Designing a nanobody against hemerythrin

The target is hemerythrin from Pseudomonadota: MAFFNWTNDLASSNPQIDSDHKHLIDLLNQLHDAMSSGKGNAVLGNILDELIKYTATHFKREETLMQQIGYVDYVSHKAEHDKFVGEALALQNRFKTGAAMLTVSVFNFLSNWLRDHIKSRDVKLGQALLAKK

The starting nanobody, numbered sequentially along its chain: QVQLQESGGGLVQPGGSLRLSCAASGSTISNYDMGWYRQVPGKERELVATILNNGRTMFADSARGRFTISRGNAKNTVYLQMNNLKPEDTAVYYCWSDDPGEPLGETWGQGTQVTVSS

Computed backbone of the complex, before any changes:
Amino acid sequence: MAFFNWTNDLASSNPQIDSDHKHLIDLLNQLHDAMSSGKGNAVLGNILDELIKYTATHFKREETLMQQIGYVDYVSHKAEHDKFVGEALALQNRFKTGAAMLTVSVFNFLSNWLRDHIKSRDVKLGQALLAKK
Amino acid sequence: QVQLQESGGGLVQPGGSLRLSCAASGSTISNYDMGWYRQVPGKERELVATILNNGRTMFADSARGRFTISRGNAKNTVYLQMNNLKPEDTAVYYCWSDDPGEPLGETWGQGTQVTVSS
């Protein structure tokens, strides 16, 4: 049983968005499992790097879709994306420079943010995309 | 500023038990992640157990089934109950908390030695 489980209230009605979210959840569970099995900072850092890279790619995909349909909440939704990416990159830099340890608070921050963002923003985006079909 | 003070470390025989306490002062931290990491000389600090702000717990594989973590009803205190201790559990144990004054910041105690030997 994974620590962060997919639940039906995360479904966006858009298969590509849901697939991206499931991949992000898998990466979060990989981070959790590496911490639990005592992997060192190099392994944890690699998983974090992959998570941040995939998140940025996923956000660009959503932003492109929002622009294509003239999404009414584009500005505010993108602002949440930009804030998260900035915070994640700052964390990554602090970890790479040795200014911070990669602790479970990082996992808790990332997982809570993803769950809240999907529920409050991405589900609505998925419905808007469906309506434009 | 949150300050963390560990207690309860010491020398114990294999198969024995210890209870570590981490008292927080300077701020109420009931909504913060708290926990324990340990360090063997020459190795990186590693997870032992944490209790997240939503009550979920995380355990290292080596601790699962032998250790439990809880928040005390006296508030601002986290306990690590360690049972069936093994020589491999010998380490400095550090209490840890996220830092309420900085996003993704963290606060560490000074550590308490646990030694498991006959």

Every structure here, and every gain, loss or tie, is a computed estimate rather than a measurement.

Problem: What happens when the binder's CDR3 residue Trp96 is changed to Gly?

Solution: Predicted binding is greatly reduced, and no reliable complex emerges. Trp96 lies against target Thr103, Val104 and Ser105. Glycine has no side chain, so it probably leaves a hollow where the broad ring sat.

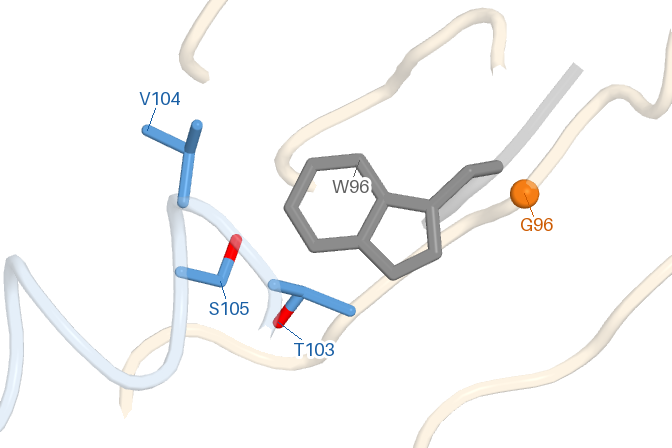
Trp96 to Gly beside target Thr103, Val104 and Ser105, with the old side chain gray, the new residue orange and the target blue. The close-ups each come from a single predicted structure, whose polar contacts are dashed; the text counts only contacts that most of the models share.

Problem: How does the replacement Asp33 to Glu, in CDR1, fare?

Solution: It scores below the parent, the best design so far, and its placement is uncertain. Asp33 hydrogen-bonds to Asn108 on a target helix. Glutamate keeps the charge but is one carbon longer, which may spoil that geometry.

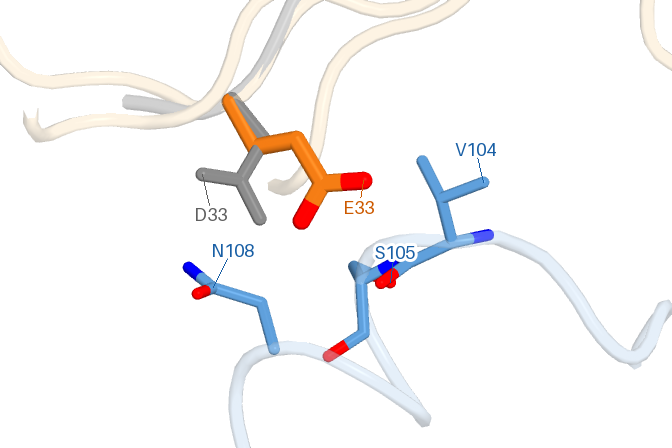
Asp33 to Glu, overlaid on the parent's pose, near target Val104, Ser105 and Asn108.

Problem: What follows from changing Arg56 to Phe in CDR2?

Solution: The calculation strongly disfavors it and finds no dependable pose. Arg56 rests on target Phe3 and hydrogen-bonds to its backbone. Phenylalanine removes a positive charge near target Arg115, but its ring cannot donate that bond, which seems to matter more.

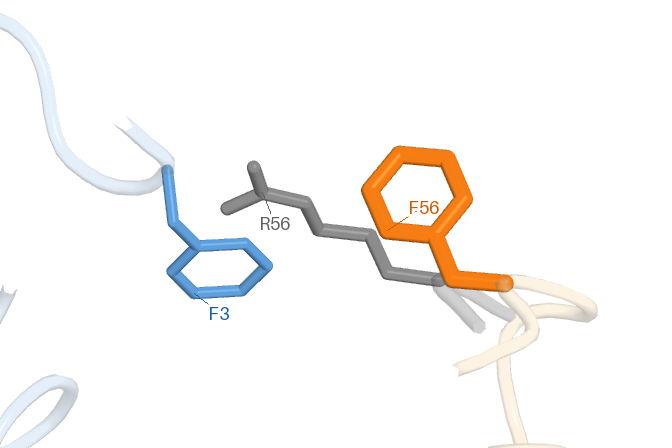
Arg56 to Phe beside target Phe3.

Problem: What is the effect of Phe59 to His, also in CDR2?

Solution: This design scores far below the parent, with no trustworthy pose. Phe59 bonds to target Ser36 through its backbone, which histidine shares, so the contacts do not explain the loss.

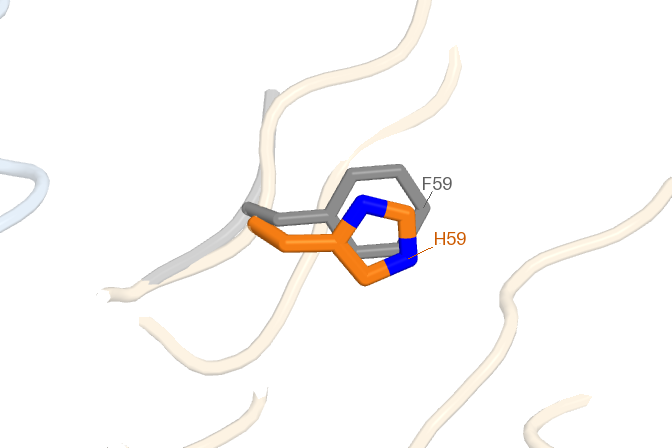
Phe59 to His, with no target residue close enough to draw.

Problem: What does Gly105 to Asp do in CDR3?

Solution: Predicted binding is greatly improved, and this design becomes the parent. Neither residue touches the target steadily, but the neighbors shift. Binder Asp98 now meets target Ser105, and binder Pro103 meets target Val106 and Phe109. Meanwhile binder Leu104 leaves Phe109, and binder Glu106 loses its hydrogen bond to target Thr103. Replacing a flexible glycine may settle the loop into a more suitable shape.

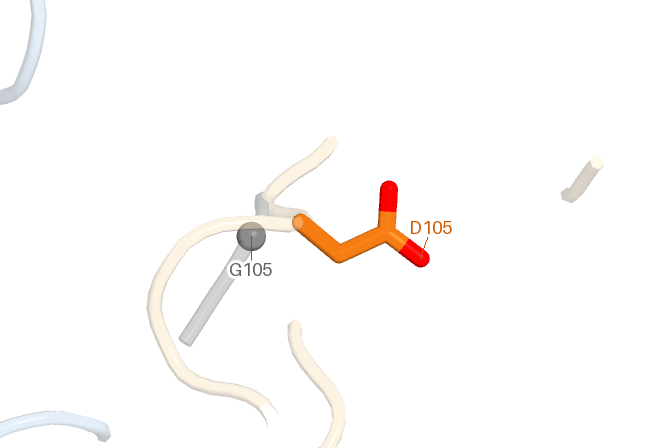
Gly105 to Asp, with no target residue near enough to show.

Problem: How do Asn53 to Lys and Met58 to Tyr in CDR2 fare together with Glu106 to Val in CDR3?

Solution: The set is predicted to destabilize the complex severely, leaving its arrangement unclear. In the parent, Asn53 hydrogen-bonds to target Asn108, Met58 nestles against target Phe3, His32 and Val104, and Glu106 only grazes target Met101 and Thr103. A rigid tyrosine might fit less well than pliable methionine, but no single replacement can be blamed.

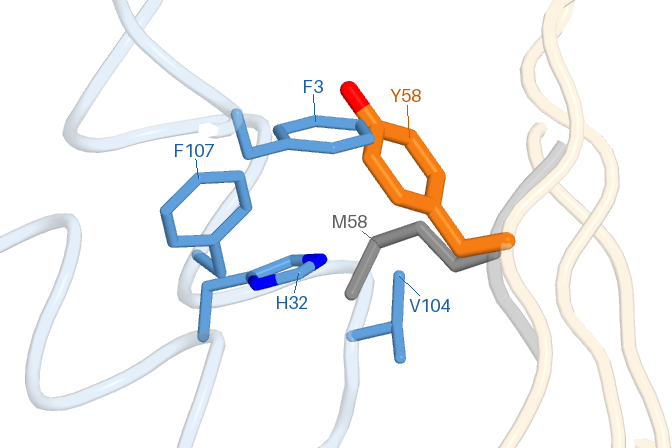
Met58 to Tyr, overlaid on the parent's pose, among target Phe3, His32, Val104 and Phe107.

Problem: What comes of Thr50 to Ile in CDR2?

Solution: Predicted binding is reduced. Both side chains touch target Val104, but binder Leu47 loses contact with that valine, and binder Asp33 and Leu52 no longer press against target Asn108. New CDR3 contacts with target Thr103, Ser105 and Phe109 apparently do not compensate. The larger isoleucine may nudge its neighbors away.

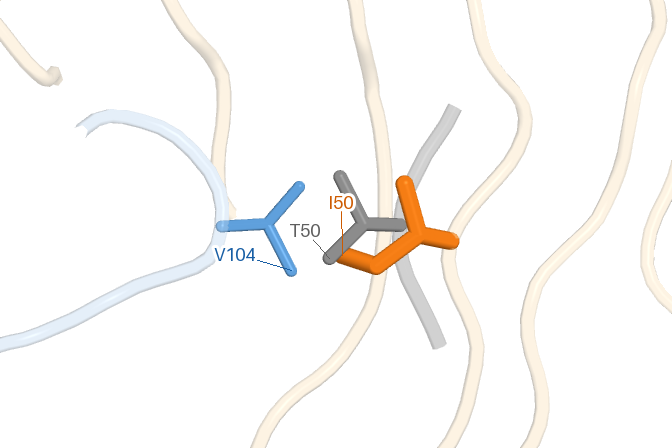
Thr50 to Ile beside target Val104.

Problem: How does the complex respond to Leu104 to Asn in CDR3?

Solution: It is predicted to be much less stable, and no pose can be trusted. Binder Leu104 leans on Leu91 and Arg94 of a target helix. Asparagine is similar in size but polar, probably a poor partner for leucine and the carbon stem of arginine.

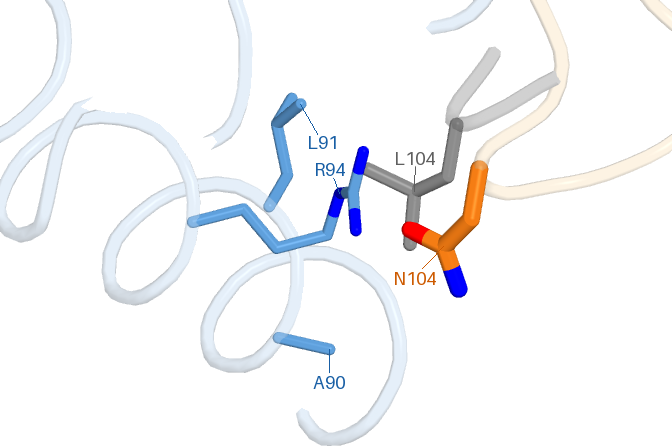
Leu104 to Asn, overlaid on the parent's pose, near target Ala90, Leu91 and Arg94.

Problem: What results from Leu52 to Lys in CDR2?

Solution: Predicted binding is essentially unchanged, and the parent stays. Leucine sits against target Phe3 and Asn108, whereas lysine only brushes Asn108 and Asn112. Binder Asp33 and Pro103 also lose some packing, while binder Glu106 gains hydrogen bonds to target Thr103 and Ser105. These shifts may cancel out.

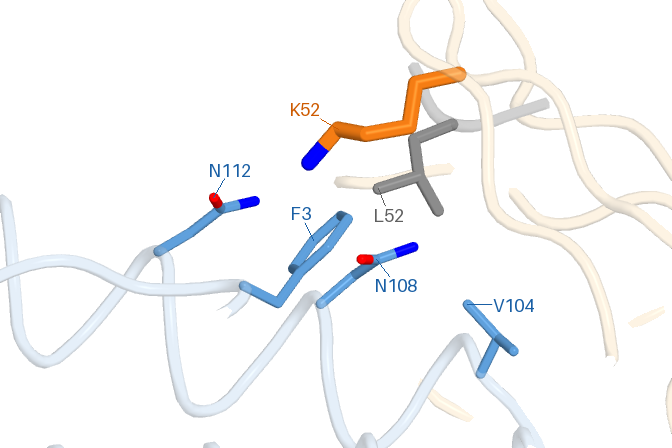
Leu52 to Lys near target Phe3, Val104, Asn108 and Asn112.

Problem: What if Thr50 to Leu in CDR2 is combined with Asp98 to Trp and Leu104 to Val in CDR3?

Solution: The design scores far below the parent, without a credible pose. The original residues touch target Val104, Ser105, and the Leu91 and Arg94 pair, respectively. Leucine and tryptophan may crowd their sites while valine falls short of its partners, but this design cannot separate those effects.

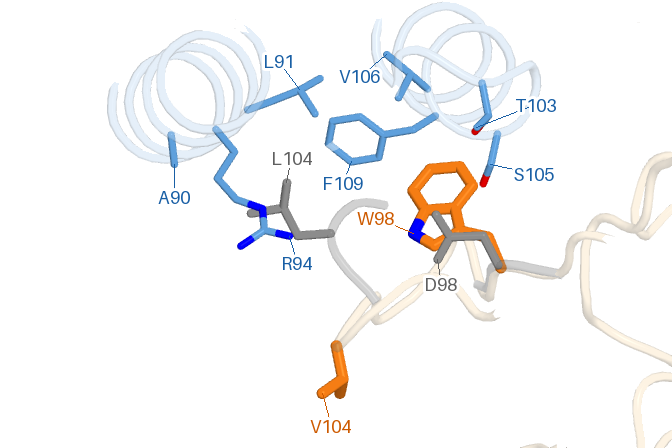
Asp98 to Trp and Leu104 to Val, overlaid on the parent's pose, near target Leu91, Arg94, Ser105 and Phe109.

Problem: What does the calculation make of Leu104 to Ile?

Solution: It disfavors the replacement heavily, and the binder finds no convincing placement. Isoleucine matches leucine in size and hydrophobicity but branches closer to the backbone. That shape may disturb the loop or fit badly against target Leu91 and Arg94.

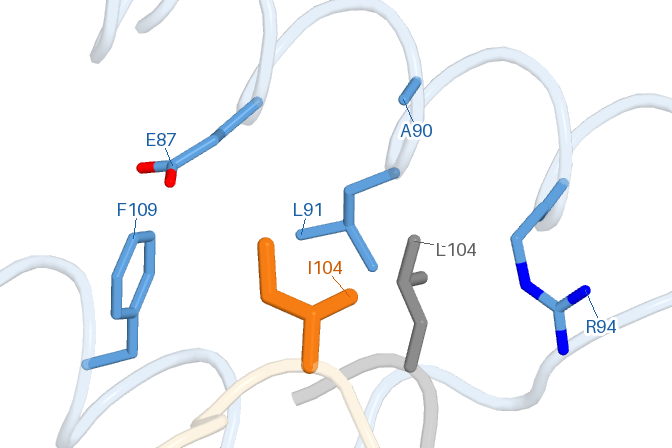
Leu104 to Ile, overlaid on the parent's pose, near target Glu87, Leu91, Arg94 and Phe109.

Problem: What is the joint effect of Thr57 to Pro in CDR2 with Pro100 to Val and Glu106 to Met in CDR3?

Solution: Predicted binding is sharply reduced, and the pose is unresolved. Pro100 rests on target Asn108, while Thr57 only skims target Phe3, as Glu106 does target Met101 and Thr103. Adding one proline and removing another could reshape both loops, though the cause is not isolated.

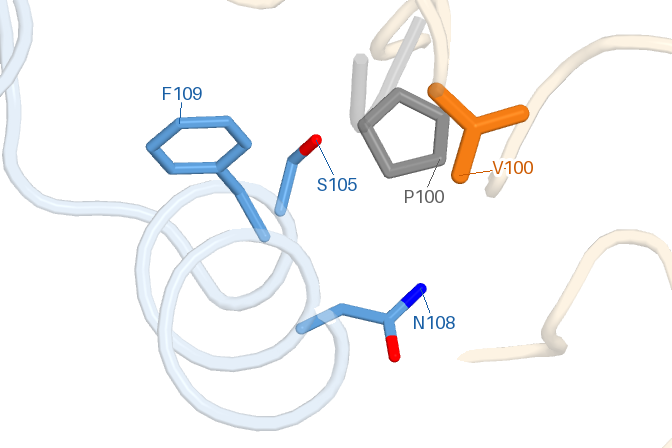
Pro100 to Val, overlaid on the parent's pose, near target Ser105, Asn108 and Phe109.

Problem: How does Leu104 to Phe compare with the parent?

Solution: It scores above the parent and takes its place. Phenylalanine keeps the contact with target Leu91, and a hydrogen bond from the binder's backbone replaces the packing against target Arg94. Given the results for Asn and Ile, this site appears to prefer a large hydrophobic side chain that does not branch next to the backbone.

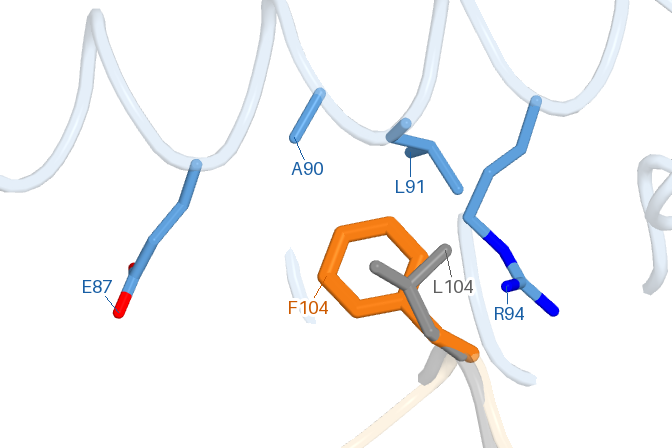
Leu104 to Phe near target Glu87, Ala90, Leu91 and Arg94.

Problem: What happens with Thr50 to Leu alone?

Solution: It is predicted to destabilize the complex greatly, and no firm pose remains. Leucine might seem a natural partner for target Val104, which Thr50 touches. Yet both Leu and Ile lose ground here, suggesting little room for anything bigger than threonine.

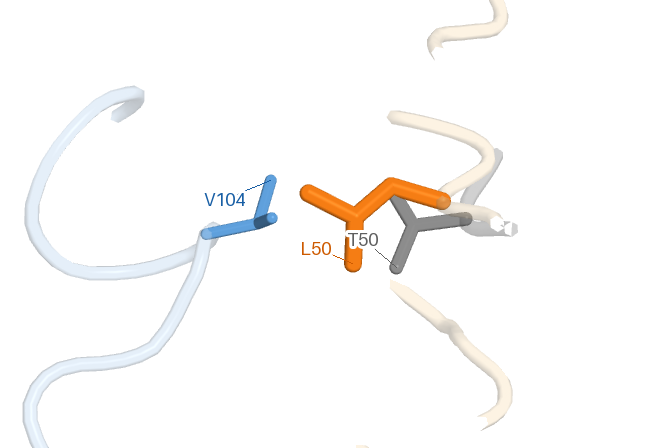
Thr50 to Leu, overlaid on the parent's pose, beside target Val104.

Problem: How do Asp33 to Tyr in CDR1 and Asp98 to Ala and Glu106 to Asp in CDR3 perform together?

Solution: The design scores about level with the parent, which is retained. Tyr33 lies against target Ser105 and Asn108 but lacks the aspartate's hydrogen bonds to them, and Ala98 keeps only a faint contact with Ser105. Asp106 bonds to target Thr103 and Ser105, whereas glutamate merely brushed target Met101. Binder Pro103 and Phe104 gain contacts as Leu52 and Asn53 lose theirs, so gains and losses may balance.

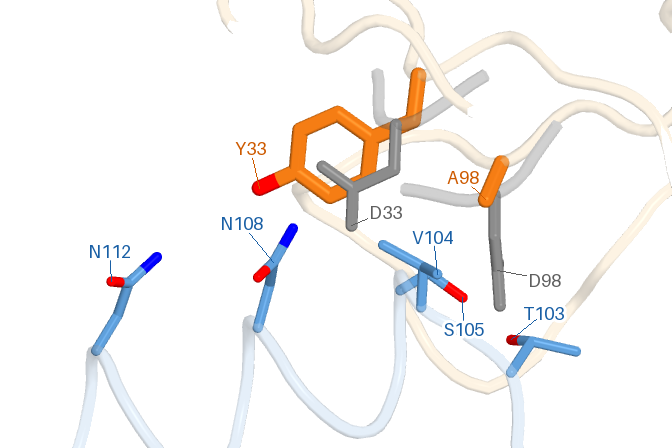
Asp33 to Tyr and Asp98 to Ala near target Thr103, Ser105, Asn108 and Asn112.

Problem: What comes of Thr57 to Leu in CDR2 with Glu102 to His and Glu106 to Asp in CDR3?

Solution: The calculation favors this design, and all three replacements are kept. Binder position 57 still only grazes target Phe3, and position 102 still makes no lasting contact. Asp106 again hydrogen-bonds to target Thr103 and Ser105, and binder Phe104 reaches target Phe109. Binder Asp33 gives up its bond to Ser105 and its packing against Asn108, and binder Leu52 leaves Phe3. The shorter acid's bonds are a plausible source of the gain, but it was never tested alone.

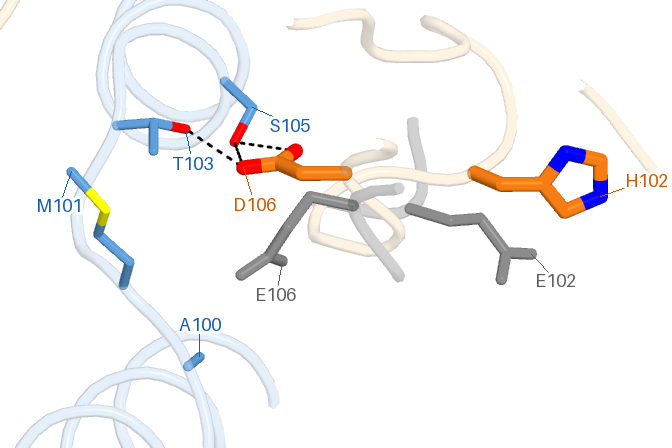
Glu106 to Asp and Glu102 to His near target Ala100, Met101, Thr103 and Ser105.

The best design overall carries Thr57 to Leu, Glu102 to His, Leu104 to Phe, Gly105 to Asp and Glu106 to Asp. It scores far above the start, and its interface is modelled with confidence.

Its sequence is: QVQLQESGGGLVQPGGSLRLSCAASGSTISNYDMGWYRQVPGKERELVATILNNGRLMFADSARGRFTISRGNAKNTVYLQMNNLKPEDTAVYYCWSDDPGHPFDDTWGQGTQVTVSS

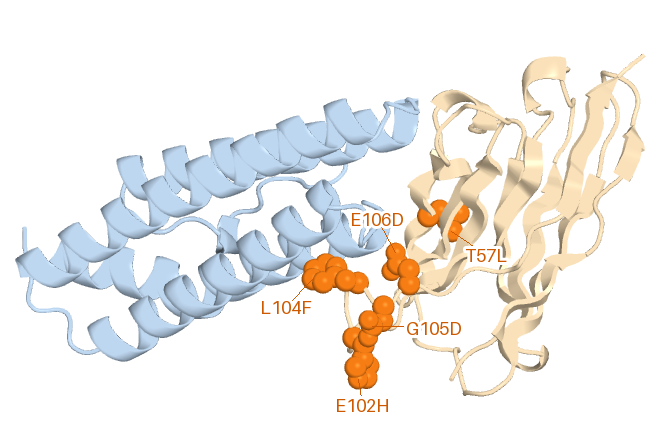
The final complex, with the target pale blue, the binder pale orange and the changed side chains as orange spheres.

The predictions favor a binder that closely covers the target from Met101 to Phe109. Binder Trp96 supplies a broad ring over target Thr103, Val104 and Ser105, supported by framework Tyr37, Arg45 and Trp108 around target Met101. Target Val104 suits a small Thr50 flanked by hydrophobic Leu47 and Met58, while target Leu91, Val106 and Phe109 suit an aromatic Phe104 on the binder.

The favored polar partners are binder Asp33 for target Asn108, Arg56 for the backbone of target Phe3 and, less certainly, Asp106 for target Thr103 and Ser105. Binder Phe59 and Asp61 hold target Ser36 through backbone bonds, and Glu44 engages target Asn41. Asp is strongly preferred over Gly at binder position 105, despite making no steady contact.

On the binder, the calculations argue against Gly at 96, Glu at 33, Phe at 56, His at 59, Ile or Leu at 50, and Asn or Ile at 104.